# Mutating a minibinder against orotate phosphoribosyltransferase

The target is orotate phosphoribosyltransferase from Carboxydothermus hydrogenoformans.

Target sequence: MFCMDLYKLFLEKKALLEGHFKLSSGLHSNKYFQCALLTAEPEIAEMLCETLAQKLRADKIEANLVIGPAIGGIILAYEMARALKVKAFFAEREEGQMRLRRGFTVKPDDKVIVVEDVVTTGGSTREVMDLVQSMGGEVVAVASLVDRSGGKVDFGVPFYPLLKVNVETYLPENCPLCAEGVPVVKPGSRK

Starting binder sequence: QSEIERELRRFLSEFFNENIIRQILSSGDPRRAAEAYAEEADMSPRQERKMLRLLRAYRREQQ

The two are predicted to dock like this:
Amino acid sequence: MFCMDLYKLFLEKKALLEGHFKLSSGLHSNKYFQCALLTAEPEIAEMLCETLAQKLRADKIEANLVIGPAIGGIILAYEMARALKVKAFFAEREEGQMRLRRGFTVKPDDKVIVVEDVVTTGGSTREVMDLVQSMGGEVVAVASLVDRSGGKVDFGVPFYPLLKVNVETYLPENCPLCAEGVPVVKPGSRK
Amino acid sequence: QSEIERELRRFLSEFFNENIIRQILSSGDPRRAAEAYAEEADMSPRQERKMLRLLRAYRREQQ
């Protein structure tokens, strides 16, 4: 097993961009994440999820099910489940509510790991955790590729991010990158 | 500082740092600013509805 600079990997695969970005929200940011560019490479997704699984095993976290929210969590849930030799489900938002569909169900004795690509405030993560608990299951840990919460998230269970990143966001009228004259770009779009 | 303002700031501080909170509350269009940050933060619909309710009450006090 090799020691890896995860920040450098994210940059090399363009899953993390540094610059001056206009986001779909209209906000300006100094960073942009596209974790799909990592999970698009199966060998990389497998390696990242094995790294997460090793952290869970080191802490003796026992689970029989992995769940991630669609769409960004689907591949991660699958690869985490493969690393842990358990099943993977995904939750889907339907009419504003996070739900399990397709015959997926959580049973009262299930021990669940919730996975995400990027944790910002933990809102969607908490929705999946609440869904699991409403069905009688227990969330035993949360894992993610990225934590950009600035340390403001507490799930009440262990949280295992691979990479913690500080992200600055601004309204356009208050953006220091605009004041410096740095041209803004829209990330990830075809020209 | 009113009770509505304290409740709104307490809610916002669960998601945002003081610089962002200041940007939202001092914006020429605080609702639009709050919606942009809620989208960027991937707030749940329930959380966003609560935020907008508190913001509406706050803005009524400012009138």

All structures and binding effects described here are computed predictions rather than measurements.

## Helices 2 and 3 and the target's loops

Benchmarked against the starting design, our first parent, the p.Glu39Gln/p.Pro45Val variant ranks about equally for predicted binding. The binder's Glu39, in helix 3, hydrogen-bonds to target Ser24 and rests against target Ser25; glutamine keeps only the Ser25 contact. Position 45, in helix 4, merely grazes the target as either proline or valine. The Ser24 bond therefore seems to contribute little, and the parent stays.

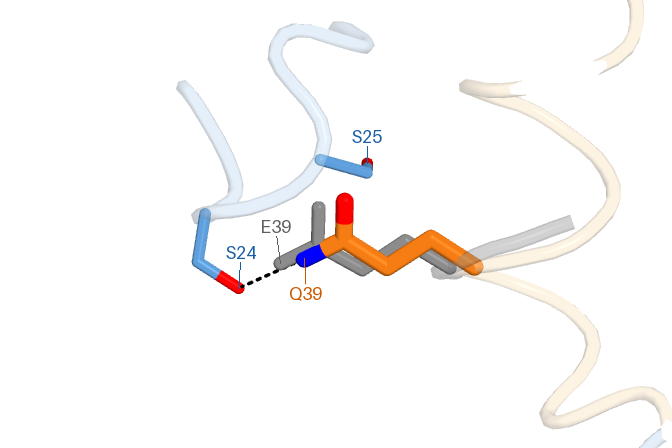
The p.Glu39Gln mutation, with the old side chain in gray, the new one in orange, and target Ser24 and Ser25 in blue. Dashes in these pictures mark polar contacts in a single prediction; the text goes by what most predictions agree on, which may be fewer bonds.

The p.Glu14Asp/p.Gln23Arg/p.Leu25Met variant is, by prediction, probably a far worse binder. The parent's Gln23, in helix 2, hydrogen-bonds to target Asn174 and the backbone of target Leu171, while the other two positions hardly engage. A long, charged arginine may not fit where that amide sits, but the variant cannot be placed reliably on the target, so the cause is uncertain.

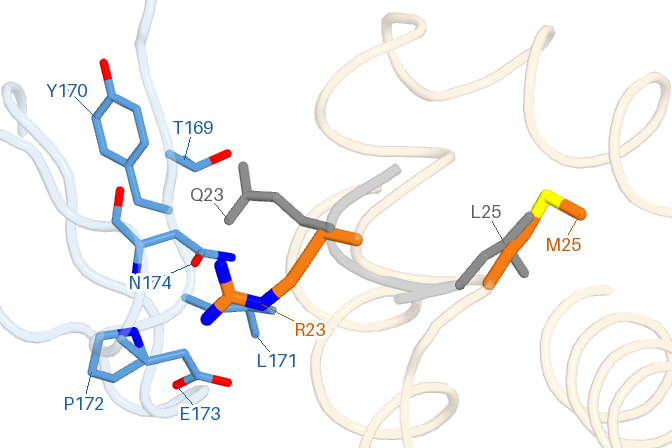
The p.Gln23Arg/p.Leu25Met mutations, laid onto the parent's pose beside target Thr169 through Asn174.

Built from the parent, the p.Tyr37Phe variant is predicted to be the stronger binder, and it becomes the new parent. The binder's Tyr37, in helix 3, lies against target Leu27, Thr169 and Leu171 and hydrogen-bonds to the backbone of Thr169 and Tyr170. Phenylalanine lacks the hydroxyl and loses those bonds, but keeps the packing and extends it to target Tyr170. The binder's Gln23 now bonds to the Thr169 backbone and also touches Tyr170, while its Glu39 releases target Ser24. This site apparently values the ring more than the hydroxyl, perhaps because a neighbor can take over some of the polar work.

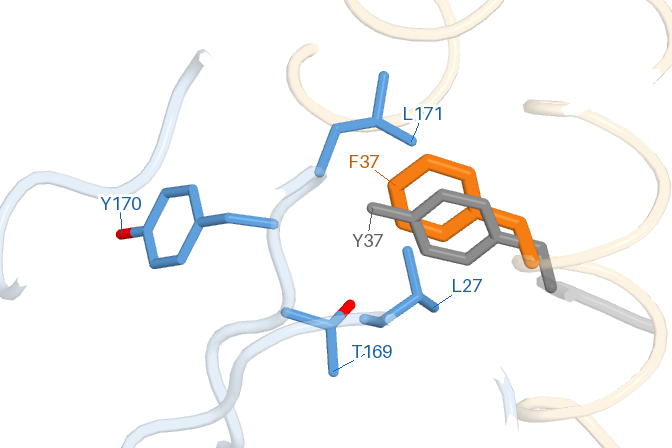
The p.Tyr37Phe mutation among target Leu27, Thr169, Tyr170 and Leu171.

Swapped into this parent, p.Ala36His severely impairs predicted binding. The binder's Ala36 sets its methyl group against target Leu27. Histidine yields no trustworthy model of the complex, so we can only infer that a rigid, polar ring is awkward where helix 3 approaches the target.

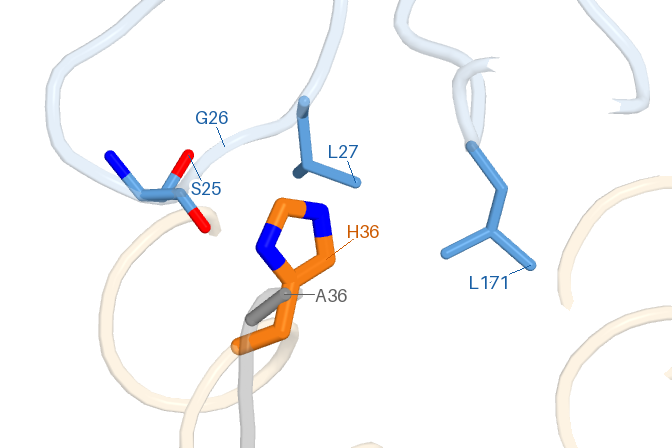
The p.Ala36His mutation, laid onto the parent's pose near target Ser25, Gly26, Leu27 and Leu171.

## The loop after helix 1

For binding to the target, p.Phe16Ser is predicted to be highly detrimental. This binder loop residue only brushes target Lys152, before and after, so its interface contacts do not explain the loss. A large aromatic side chain may instead be supporting the binder's own fold.

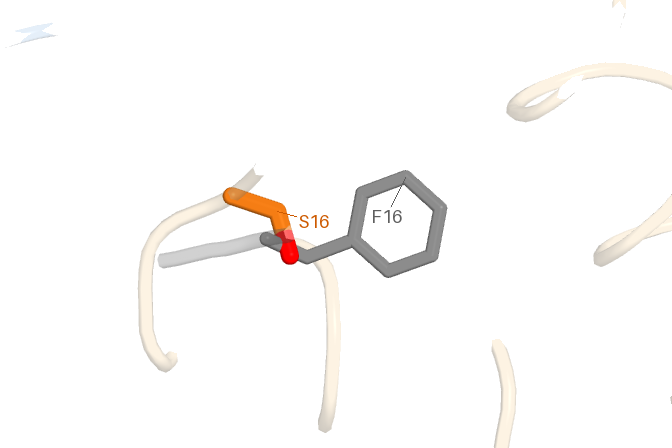
The p.Phe16Ser mutation, with no target residue close enough to draw.

Compared with the parent, the p.Phe16Ala variant ranks far lower for predicted binding. The marginal contact with target Lys152 persists, but the binder's Phe37 loses its packing against target Tyr170. Since a small polar residue and a small nonpolar one both fare badly, the likely requirement is the ring's bulk, which may hold the binding surface in shape.

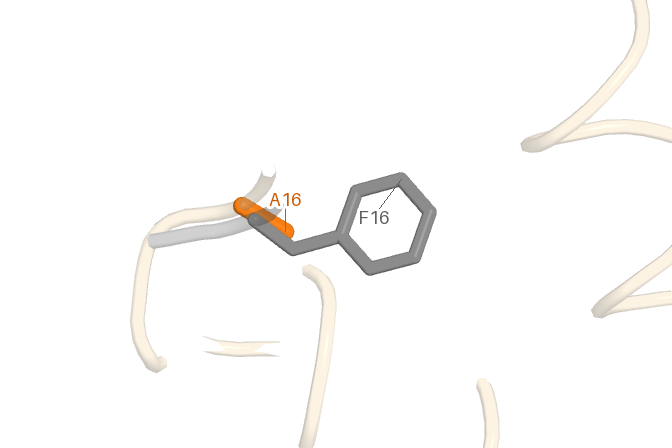
The p.Phe16Ala mutation, with no target residue near enough to appear.

## The face of helix 3 toward target Leu27 and Arg148

The prediction for p.Gln23Glu/p.Glu40Gln is that it is probably a much worse binder. The parent's Glu40 lies along target Leu23 and Leu27, hydrogen-bonds to Ser25 and forms a salt bridge with Arg148. Neutral glutamine preserves everything except the salt bridge. At binder position 23, glutamate loses the bond to the target's Thr169 backbone, plausibly because it lacks an amide donor, and neither it nor the binder's Phe37 rests on target Tyr170 any longer. Either mutation could account for the damage.

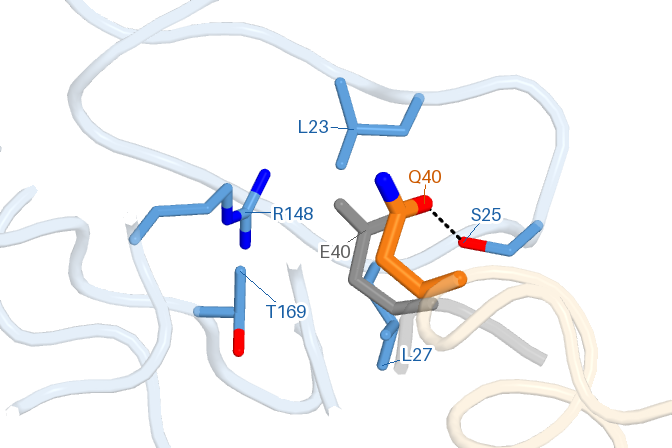
The p.Glu40Gln mutation with target Leu23, Ser25, Leu27, Arg148 and Thr169.

The p.Phe37Gln/p.Glu39Arg variant, made from the same parent, is computed to be the weaker binder by far. It removes the ring that contacts target Leu27 and Thr169 through Leu171, and reverses a charge beside target Ser25. Lost hydrophobic packing is a reasonable suspect, although no dependable bound arrangement emerges to confirm it.

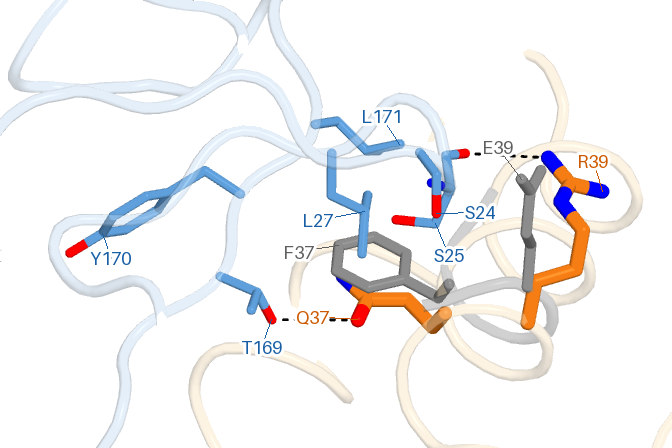
The p.Phe37Gln/p.Glu39Arg mutations with target Ser24, Ser25, Leu27 and Thr169 through Leu171.

Introducing p.Ala33Lys/p.Glu40Gln into the parent sharply impairs predicted binding. The binder's small Ala33, which sits against target Leu171, becomes long and charged, and position 40 again loses the charge that pairs with target Arg148. Both changes look chemically unfavorable, but the variant's placement is too uncertain to reveal its contacts.

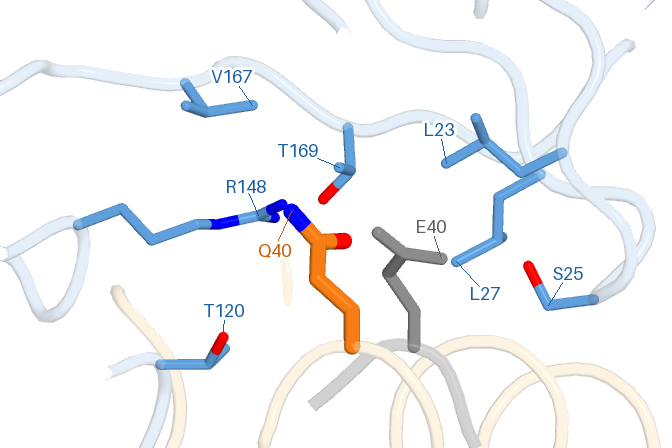
The p.Glu40Gln mutation, laid onto the parent's pose among target residues including Leu23, Ser25, Leu27 and Arg148.

For predicted binding, p.Glu14Lys/p.Glu40Phe is detrimental. The binder's new Phe40 lies against target Leu23, Leu27, Arg148 and Thr169, but can form neither the Ser25 hydrogen bond nor the Arg148 salt bridge. In helix 1, Lys14 gives up glutamate's faint contact with target Lys152. Extra packing seems a poor substitute for the polar contacts, though the charge reversal at position 14 may share the blame.

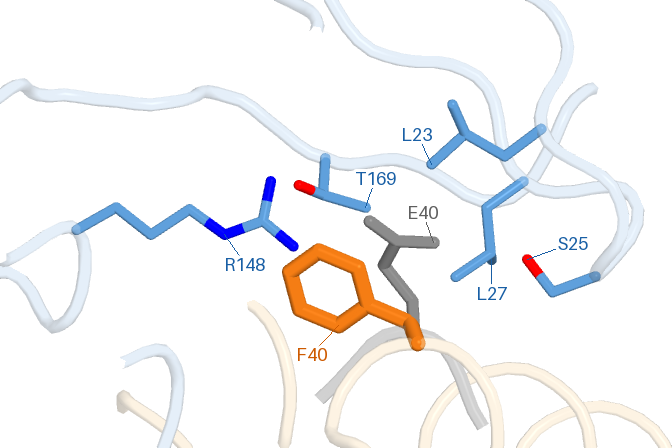
The p.Glu40Phe mutation with target Leu23, Ser25, Leu27, Arg148 and Thr169.

## Around the edges of the interface

Set against the parent, the p.Asn19Trp variant ranks lower for computed binding. The binder's Asn19, in helix 2, only skims target Thr169 and Tyr170. Tryptophan makes fuller contact with target Tyr170 and Asn174, but the binder's Gln23 loses its own packing against Tyr170. The large ring may simply be competing with a better-placed neighbor.

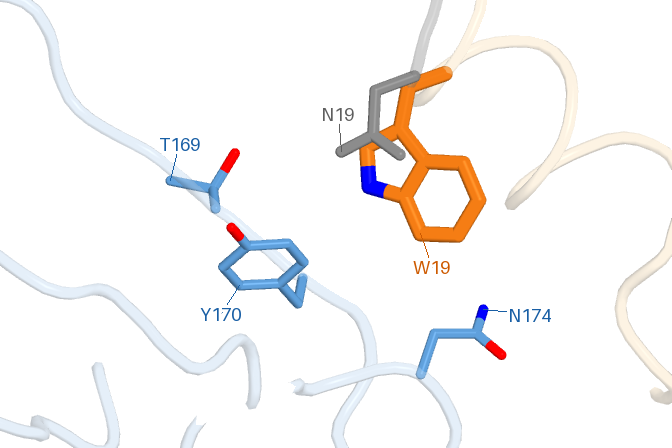
The p.Asn19Trp mutation beside target Thr169, Tyr170 and Asn174.

The p.Gln47Glu/p.Arg56Ala variant is modelled as a probable improvement in binding, and both helix 4 mutations pass into the new parent. Whereas the binder's Gln47 has no lasting target contact, Glu47 forms a salt bridge with target Arg126. Position 56 makes no consistent contact in either form. Elsewhere, the binder's Ala41 gains a backbone-to-backbone hydrogen bond with target Thr121, and its Asp42 comes near the similarly charged target Glu116. The salt bridge is the most direct explanation, but no variant tests it alone.

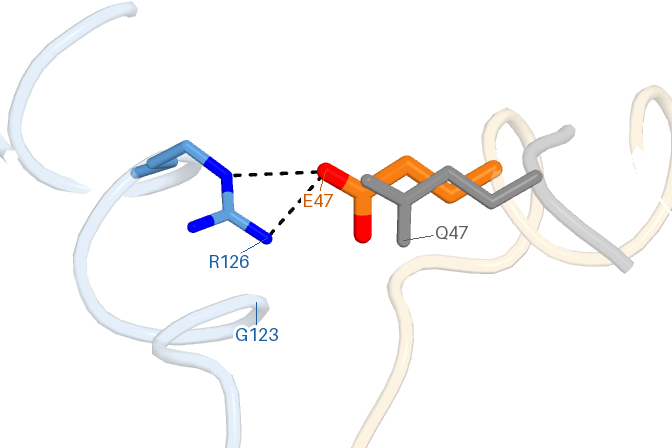
The p.Gln47Glu mutation with target Gly123 and Arg126.

Derived from this parent, the p.Ala36Arg/p.Glu39Asp variant is expected to be the weaker binder. Its Arg36 still leans on target Leu27, while the shorter Asp39 scarcely reaches target Ser25. Flexible arginine may be easier to accommodate than the earlier histidine, but neither variant suggests any benefit from enlarging binder position 36.

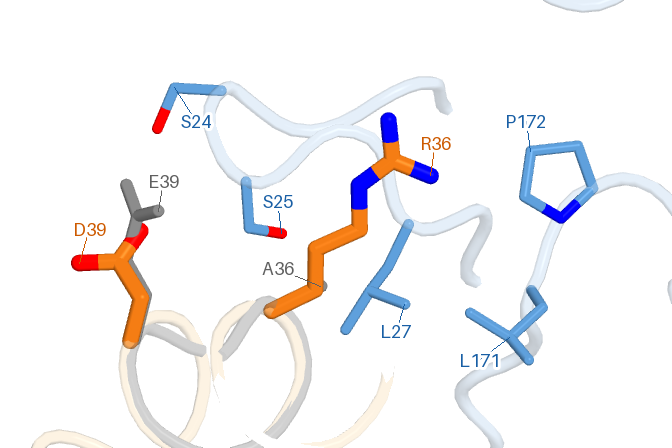
The p.Ala36Arg/p.Glu39Asp mutations with target Ser24, Ser25, Leu27, Leu171 and Pro172.

## Around target Thr121

Placed in the parent, p.Phe15Ser/p.Ala36Gly/p.Pro45Ala greatly impairs modelled binding. In helix 1, the binder's Ser15 still touches target Thr121, though it offers much less surface than phenylalanine. Its Gly36 all but loses target Leu27, and position 45 remains peripheral. The backbone-to-backbone bond between binder Ala41 and target Thr121 also disappears, and binder Asp42 moves away from target Glu116. Thinner packing and a helix loosened by glycine could both contribute.

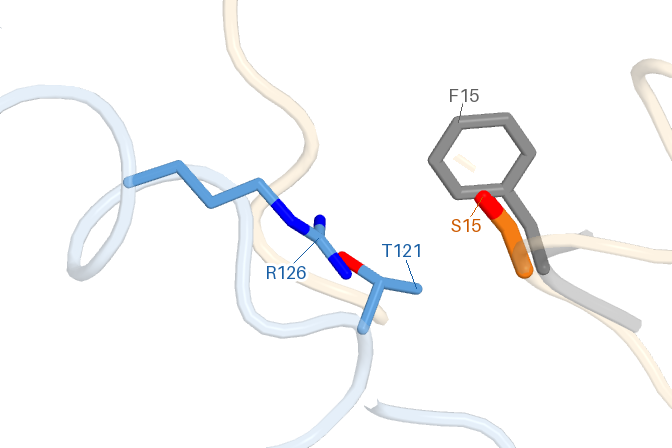
The p.Phe15Ser mutation with target Thr121 and Arg126.

For binding to the target, p.Ser26Gly/p.Ala41Gly/p.Met43Val is predicted to be beneficial, and all three mutations are carried forward. In the binder loop after helix 3, Val43 settles against target Thr121, which methionine only grazes. The binder's Gly41 keeps its backbone bonds to Thr121, its Asp42 gains packing against target Ser124, and position 26 stays out of steady contact. Branched valine and a flexible glycine at the helix end may let the loop fit more closely, although their contributions cannot be separated.

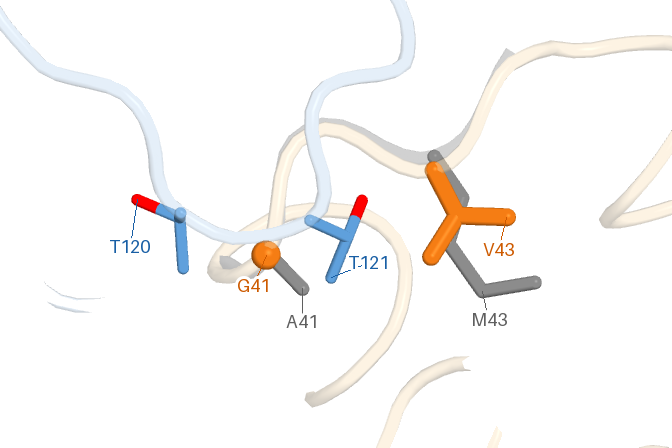
The p.Ala41Gly/p.Met43Val mutations beside target Thr120 and Thr121.

Benchmarked against the updated parent, p.Asn19Gly/p.Asp42Val ranks lower for predicted binding. Valine at binder position 42 keeps the backbone bonds to target Thr121 and Gly123 and removes the like-charge approach to Glu116. However, it loses aspartate's packing and hydrogen bonds with target Ser124, including the one to its backbone. Those contacts may outweigh the repulsion. The binder's Gly19 could also matter, as it drops a slight target contact and may soften helix 2.

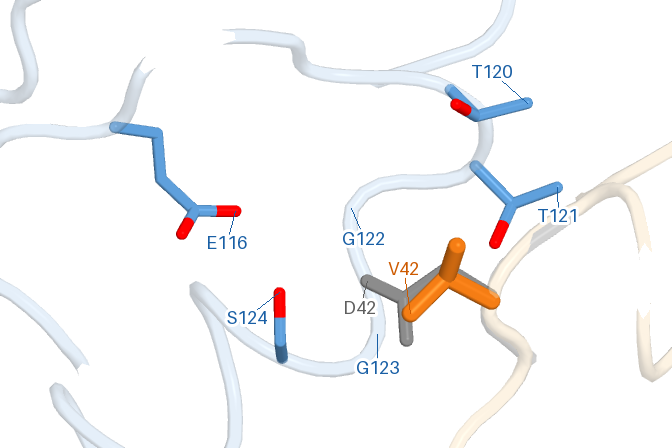
The p.Asp42Val mutation with target Glu116 and Thr120 through Ser124.

## The polar side chains of helices 2 and 3

The p.Gln23Asn/p.Glu40Asp variant is, as computed, probably a worse binder. Each mutation keeps the functional group but shortens the side chain by one carbon. The binder's Asn23 still bonds to target Asn174, yet loses its packing and the bonds to the Thr169 and Leu171 backbone. Its Asp40 keeps target Leu27 and the Arg148 salt bridge but loses Leu23 and Ser25. New contacts from binder Ala36 to target Ser25 and binder Glu39 to target Ser24 do not compensate, suggesting that reach matters along with chemistry.

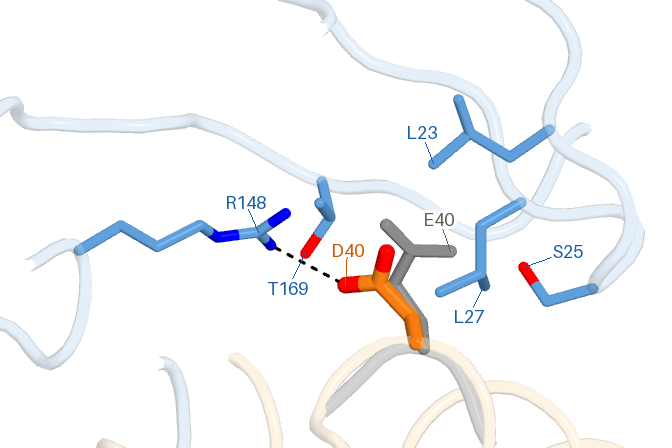
The p.Glu40Asp mutation with target Leu23, Ser25, Leu27, Arg148 and Thr169.

## The whole interface

The best design carries p.Ser26Gly/p.Tyr37Phe/p.Ala41Gly/p.Met43Val/p.Gln47Glu/p.Arg56Ala. It is predicted to bind far better than the starting design, and its interface is modelled with confidence.

Final binder sequence: QSEIERELRRFLSEFFNENIIRQILGSGDPRRAAEAFAEEGDVSPREERKMLRLLAAYRREQQ

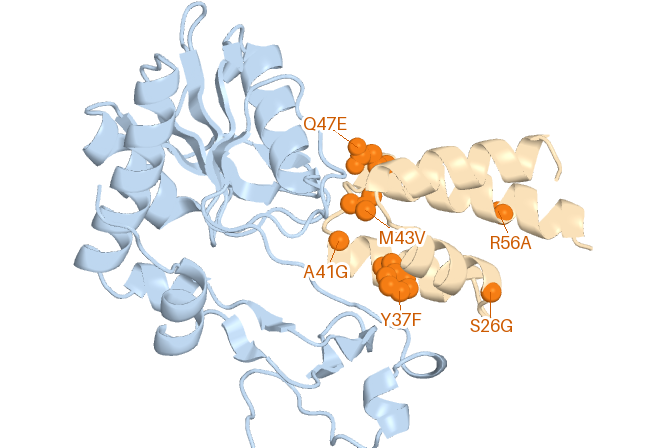
The final complex, with the target in pale blue, the binder in pale orange and the side chains that differ from the start as orange spheres.

The predictions favor a binder whose helix 3 presents a compact hydrophobic face to target Leu27 and Leu171, with phenylalanine at position 37 and alanines at 33 and 36. Of the retained mutations, only p.Tyr37Phe shows its benefit in isolation. Beside this face, they favor polar side chains with enough reach: binder Glu40 for target Ser25 and Arg148, and binder Gln23 for target Asn174 and the nearby backbone.

Along target Thr121 through Arg126, the preferred binder combines backbone hydrogen bonding from Gly41, polar contacts from Asp42, packing from Val43 and Phe15, and a negative charge at Glu47. It also keeps Phe16, probably for structural support.

The predictions argue against enlarging the binder's alanines at 33 and 36, adding a bulky ring at 19, removing the rings at 15, 16 or 37, making position 42 nonpolar, or altering the length or charge of residues 23 and 40. Much of this advice rests on combined mutations, so it is firmest at positions 16, 19 and 36, where single changes lower predicted binding.